# Side-chain replacements in a minibinder against an MPN domain protein

The target was an MPN domain-containing protein from Sphingomonadales, and the starting design was a 64-residue minibinder.

Target: MPMIVGSARDAATLLAHHFRHVAGERIAVLHLGPERRVLGCDESAVTPGDSAPLPIRDILAAALKRDSRGLILAHNHPGGDPRPSAADVAATRSLARAAASLGIRLHDHLIFAGGDCRSFRELGLL

Starting design: MTVKERLKAALEKAFNAEVDASSVRFGDWILHLFRVKLGENKFLNIIIQQDPKGRLRVAYMELV

A model of the two together, with the target as the first chain:
């Protein structure tokens, strides 16, 4: 049964397991086809610390390979604070602009931290 | 017992298996995450959503 992402809660539900018991930073990318149908999910290795650069080039290469029409980005803050940093906002906007140049929409960015999940779209940041 | 602990116990009984449980808050909803150990490298991931009124729904299951 194909899964459709109709809300930020749907995205959080599909992405949450990637961030169980993670001892560093991890990035996950949910790839969406037409009508937000789930094509698949890519998960990064865990990096130490809390400041891994967003691998925009790799994300978009994977999106083209999957024929993605949309993306949802997720990562975690190991320190437990789910608030987006200025760096998070800047990197997210850079990804959104680069994706848009390829006809791919960045629908949201979710941050998992401290038993909480926040959505960039719901915060008005995307 | 919390909702998470009750659900964990029910899944352990239903599958006769170890279950790891955690929860993530998303607004007024809670996402209860369960990983059921089915074998050495075989797991069933389950998410049960709890809405603001406390109602429960299985939202996601995936064999990994």
């Amino acid at each position: 049964m194909p899964m459709i992402v109709g809300s930020a809660r749907d995205a959080a539900t599909l992405l949450a397991h990637h961030f169980r018991h993670v001892a560093g930073e991890r990035i996950a990318v949910l790839h969406l086809g037409p009508e937000r149908r789930v094509l698949g999910c890519d998960e990064s290795a865990v990096t130490p610390g809390d400041s891994a650069p967003l691998p925009i080039r790799d994300i978009l290469a994977a999106a083209l390979k999957r024929d993605s029409r949309g993306l949802i980005l997720a990562h975690n803050h190991p320190g437990g604070d789910p608030r987006p940093s200025a760096a998070d906002v800047a990197a997210t906007r850079s990804l959104a602009r680069a994706a848009a140049s390829l006809g791919i929409r960045l629908h949201d960015h979710l941050i998992f931290a401290g038993g909480d999940c926040r959505s960039f779209r719901e915060l008005g940041l995307l | 017992m919390t909702v998470k602990e009750r659900l964990k116990a029910a899944l352990e009984k239903a599958f006769n298996a170890e279950v790891d449980a955690s929860s993530v808050r998303f607004g007024d909803w809670i996402l209860h995450l369960f990983r059921v150990k089915l074998g050495e490298n075989k797991f069933l991931n389950i998410i049960i959503q709890q809405d603001p009124k406390g109602r429960l729904r299985v939202a996601y299951m995936e064999l990994v």

Every structure and outcome here came from computational prediction, and none was measured in an experiment.

The binder laid a four-stranded sheet against the target. On its first strand, R25 made backbone hydrogen bonds with target G115 and C117, V24 rested against target F112, D116 and C117, and F26 lay among target A8, R9, A12, C117, S119 and E122. Binder D20 formed a salt bridge with target R20 and a hydrogen bond with target H21.

On the second and third strands, W29, L31, L33, N45, I47 and Q49 covered the target's helical surface from R9 to H17. On the fourth, Y60 reached target M3 and L14.

## S22H+V24I+L31V

S22H+V24I+L31V had much lower predicted affinity than the starting design. On the first strand, H22 leaned on target R20, and I24 traded target C117 for G115. The shorter V31 moved from target A12 to T13, while binder N45 and I47 lost target H17, suggesting a shifted sheet.

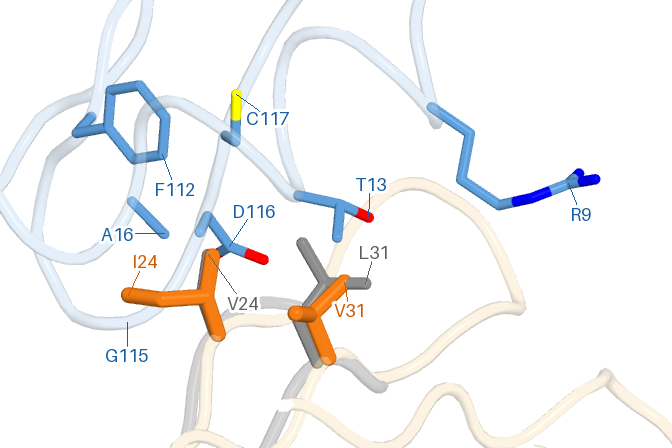
V24I and L31V near target T13, F112 and C117, with old side chains gray, new ones orange and target residues blue. Only one of the repeated predictions is pictured each time, with dashes for its possible hydrogen bonds; the text follows the consensus of the predictions, so the two can differ.

## N45A+I46L

N45A+I46L underperformed in silico by a wide margin. Both third-strand positions kept their relationship to target H17, with A45 against it and L46 only grazing it. The contacts did not explain the drop.

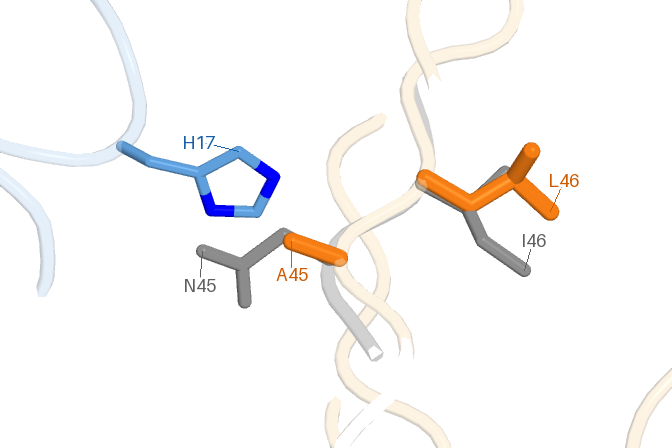
N45A and I46L beside target H17.

## S22F+L33P

S22F+L33P was expected to be a weaker binder. F22 gained contact with target R20, but P33 lost the leucine's contact with target H17 and only brushed A16 and R20. Proline also lacks a backbone NH and may have disturbed the second strand.

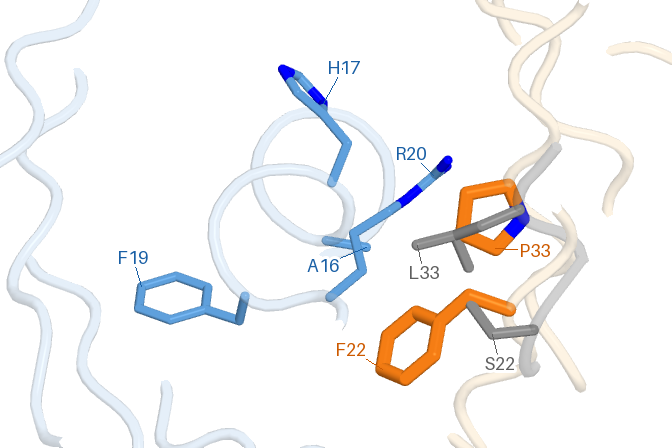
L33P and S22F with target A16, H17 and R20.

## V24R+L33T+A59S

For V24R+L33T+A59S, predicted affinity was far lower, and the complex could not be modelled reliably. A long, charged arginine may have fitted poorly beside target F112, and threonine offered less nonpolar surface than L33. On the fourth strand, A59 had only skimmed target T13.

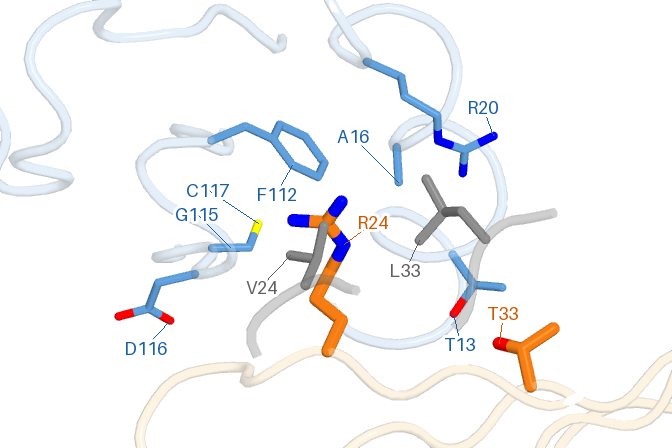
V24R and L33T near target A16, R20 and F112.

## D20Q+L31E+F34Q

D20Q+L31E+F34Q fell far behind in silico, with no dependable placement on the target. Glutamine removed the charge that had paired with target R20, and glutamate brought a charge to the nonpolar contact with target A12. Binder F34 had hardly met the target, so its replacement may have affected the fold.

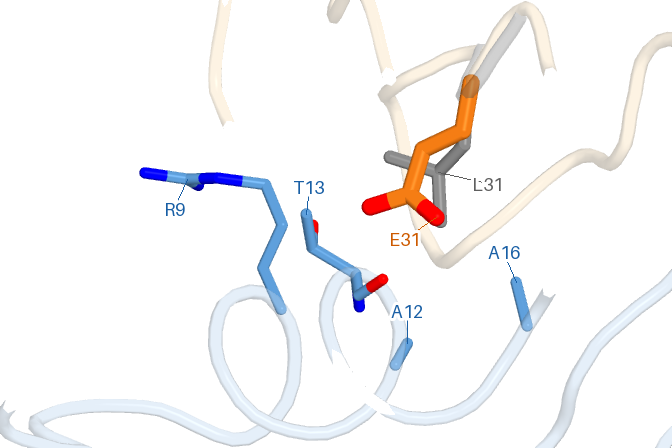
L31E, laid onto the earlier design's pose, near target R9, A12 and T13.

## R25N+W29I

R25N+W29I left predicted affinity about unchanged and was not kept. N25 preserved the backbone pairing with target G115 and C117, gave up contact with D116 and added a hydrogen bond to the G115 backbone. I29 met target R9 as tryptophan had. Neither large side chain appeared essential.

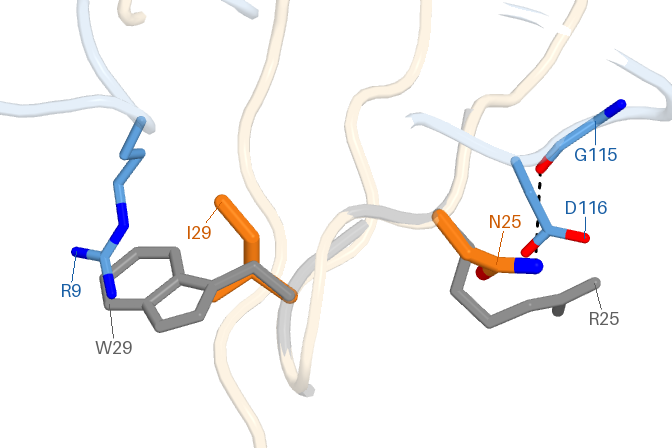
R25N and W29I with target R9, G115 and D116.

## V24I+L31E+A59M

V24I+L31E+A59M was expected to be a much weaker binder, and its position on the target was uncertain. It enlarged the side chains facing target F112 and T13, at binder positions 24 and 59. It also repeated L31E, whose carboxylate would probably be costly to bury against target A12.

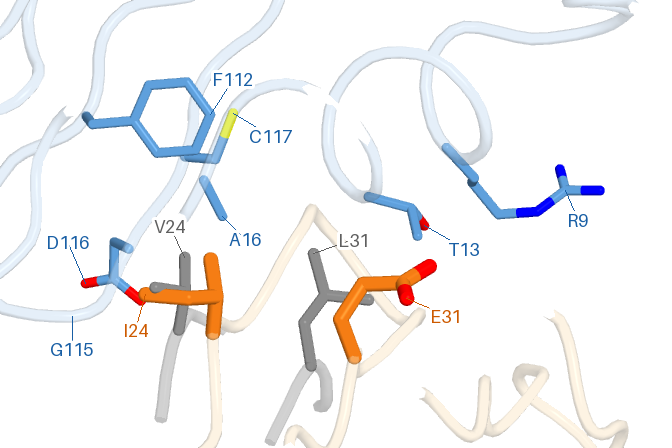
V24I and L31E near target R9, T13 and F112.

## F26M+Q49A

Predicted affinity was much lower for F26M+Q49A, which yielded no trustworthy binding arrangement. Flexible methionine replaced the flat ring that had bridged target A8, R9 and A12 to C117, S119 and E122. Alanine could not make Q49's hydrogen bond to target T13. Either loss could have mattered.

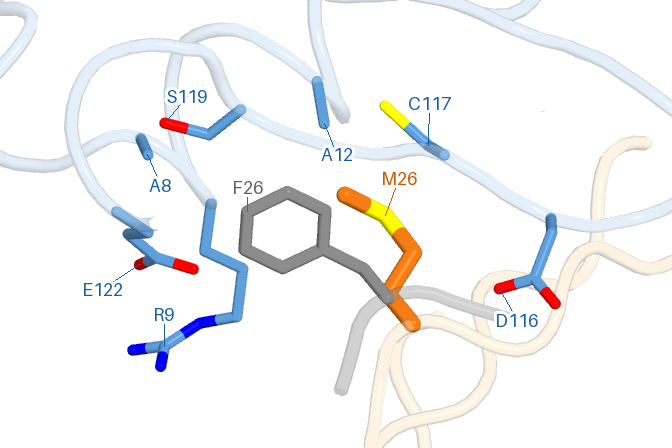
F26M, laid onto the earlier design's pose, among target A8, R9, A12 and C117.

## S22I+L31F

S22I+L31F performed about as well as the starting design in silico and was not adopted. F31 kept target A12 and spread to R9 and T13, and binder Y60 gained target H17. I22 settled against target R20 as binder L33 lost it. Position 31 seemed to have room for a larger nonpolar group.

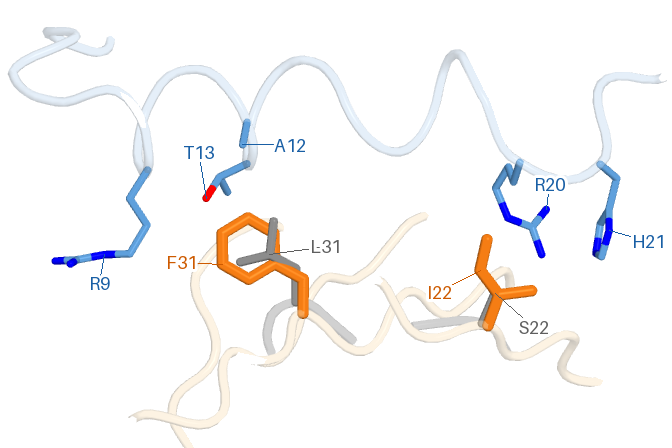
L31F and S22I with target A12, T13 and R20.

## L31Q+L33T+N45G

L31Q+L33T+N45G underperformed heavily in silico, leaving the binder's placement unresolved. The leucines covering target A12, A16 and H17 became polar, and glycine removed another side chain next to target H17. Together these probably stripped away too much packing surface.

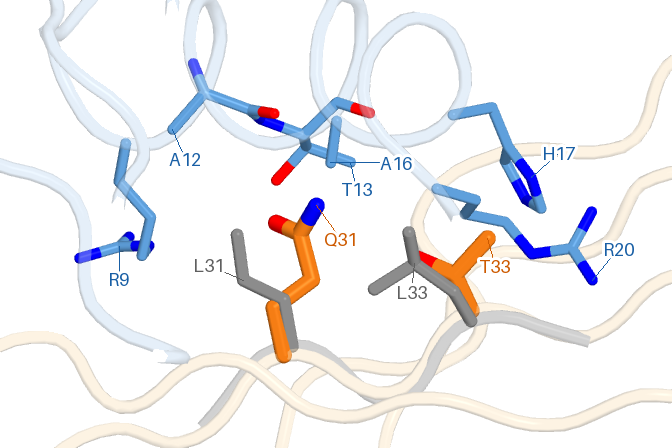
L31Q and L33T, laid onto the earlier design's pose, near target A12, A16 and H17.

## R25H+A59Y

With R25H+A59Y, predicted affinity was lower. H25 retained the backbone pairing but lost target D116, as N25 had without an overall penalty. Y59 reached target D10, T13 and L14, while binder Y60 lost L14 and binder N45 and I47 lost target H17. The tyrosine may have displaced its neighbors.

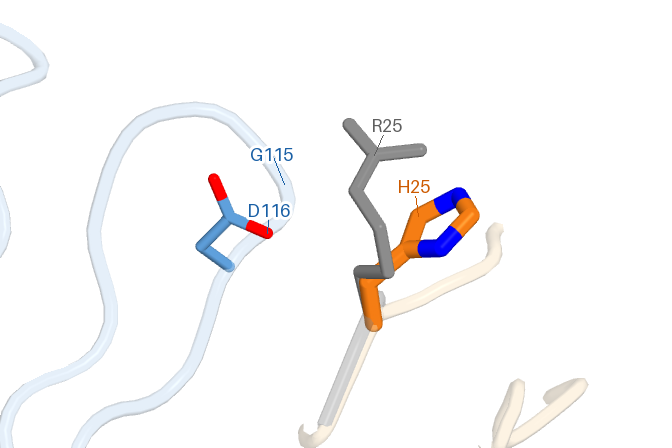
R25H beside target G115 and D116.

## L33F+Y60H

L33F+Y60H was expected to bind far more weakly. F33 kept target H17 but lost A16 and R20, and the smaller H60 kept target M3 but lost L14. Despite some new contacts elsewhere, binder D20's hydrogen bond to target H21 also disappeared. Nonpolar character alone may not have sufficed at position 33.

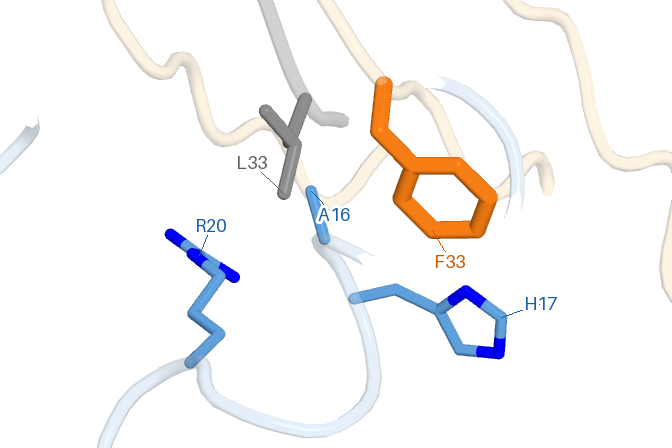
L33F with target A16, H17 and R20.

## R25M+L31K+F34N

R25M+L31K+F34N had sharply lower predicted affinity and no reliable modelled complex. Methionine could in principle have kept the backbone pairing at position 25, but lysine placed a positive charge by target A12 and near R9. F34N also removed a ring that may have supported the binder's fold.

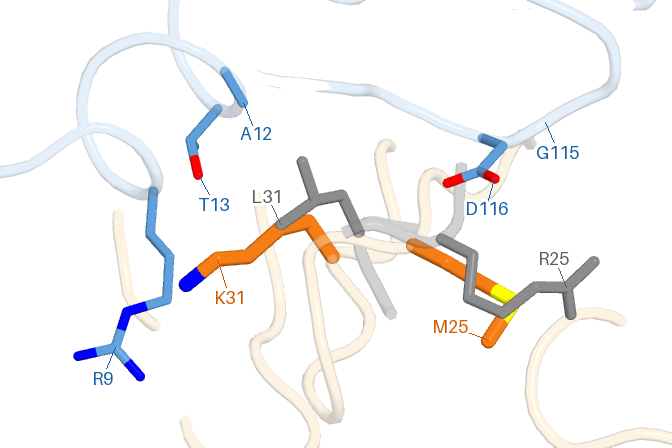
R25M and L31K near target R9, A12 and D116.

## L31I+N45D

L31I+N45D outperformed the starting design in silico and became the best design so far. I31 stayed on target A12 and added T13, extending the nonpolar contact. D45 made no consistent target contact, and binder I47 lost target H17. The contacts left it unclear which replacement helped.

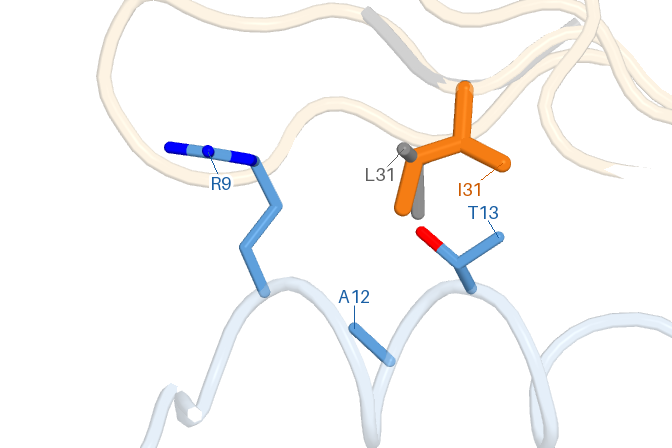
L31I beside target R9, A12 and T13.

## V24I+F26L+Y60W

V24I+F26L+Y60W was expected to be a far weaker binder than the best design so far. L26 lost target A12, S119 and E122, suggesting that it filled the site less fully than phenylalanine. I24 exchanged target D116 for G115, and W60 left target T13 and L14 for M3.

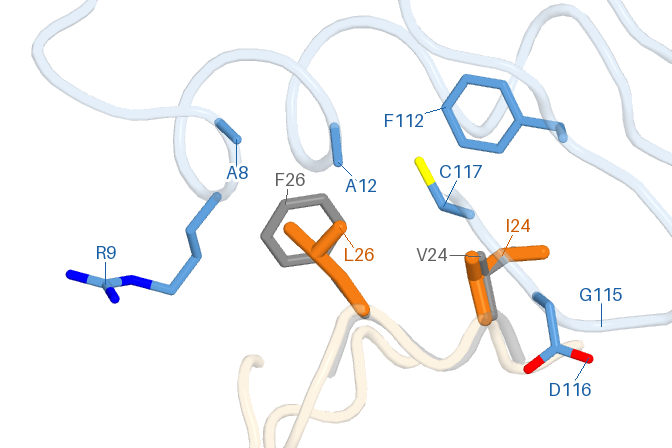
F26L and V24I near target A12, F112 and D116.

## I31L+I47T+Q49H

I31L+I47T+Q49H had higher predicted affinity and, still carrying D45, became the best design so far. The restored L31 contacted only target A12. Where I47 had just grazed target T13, T47 sat against it and hydrogen-bonded to target H17. H49 kept the hydrogen bond to T13 and added contact with target R9.

Binder D45 now touched target H17, and the backbone of binder I46 hydrogen-bonded to it. This polar network plausibly contributed, although no replacement was tested alone.

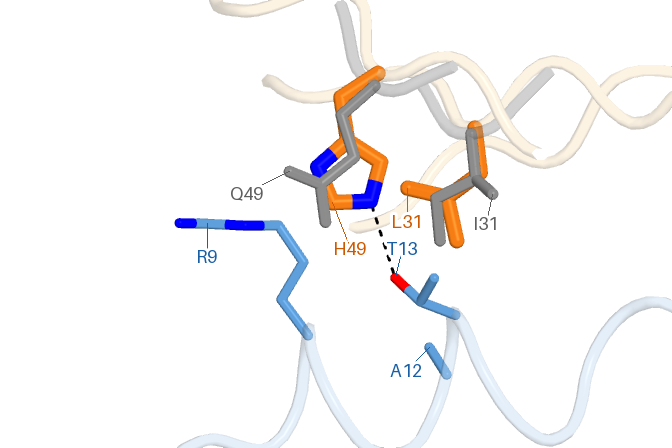
I31L and Q49H with target R9, A12 and T13.

## F34W+D45Q

F34W+D45Q greatly underperformed the best design so far in silico and was dropped. W34 had no stable target contact. The longer, neutral Q45 left target H17 and hydrogen-bonded to the backbone of target T13. Binder D20 lost target H21 and V24 lost target D116, so the sheet appeared to have shifted.

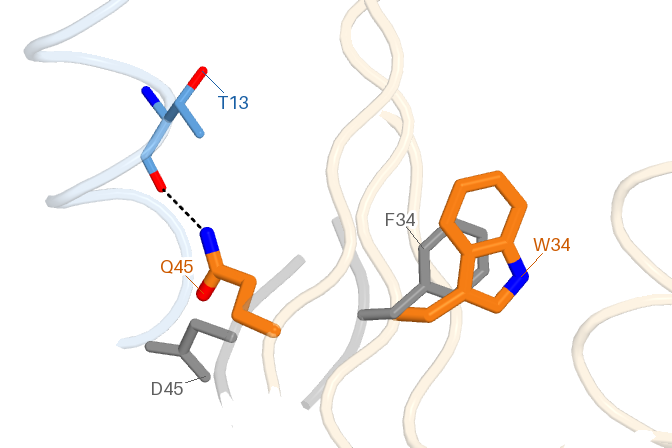
D45Q and F34W near target T13, with the old binder laid onto the new pose.

## The resulting design and what the target wants

The best design overall differed from the start by N45D+I47T+Q49H, all on the third strand. Its interface was modelled with confidence, and its predicted affinity was much higher than the starting design's.

Final design: MTVKERLKAALEKAFNAEVDASSVRFGDWILHLFRVKLGENKFLDITIHQDPKGRLRVAYMELV

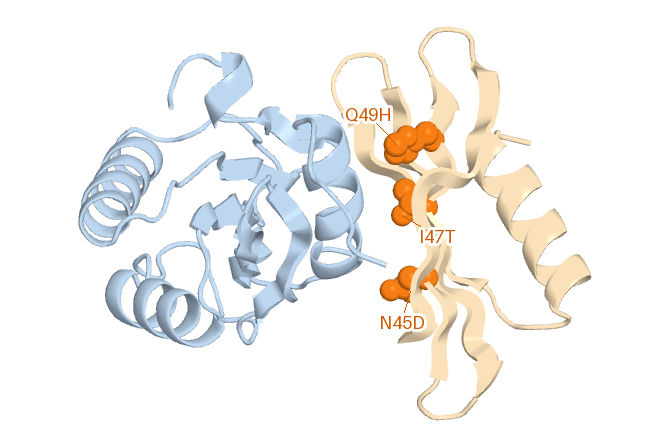
The whole final complex, with the target pale blue, the binder pale orange and side chains that differ from the start as orange spheres.

Because replacements always came in groups, the preferences at single positions remained inferences. On the first strand, the predictions favored backbone pairing with target G115 and C117 at position 25, flanked by a compact V24 and an aromatic F26. They also favored keeping an acidic D20 opposite target R20 and H21.

Over the target's helical surface, the predictions favored a nonpolar side chain at binder position 31, such as leucine or isoleucine, along with L33 and Y60. On the third strand they favored the polar set of D45, T47 and H49, facing target H17, T13 and R9.

The computed outcomes argued against polar or charged side chains at binder position 31, larger ones at 24, and replacing F26, L33, F34 or Y60. Added contacts at positions 22 and 59 never came with a predicted gain.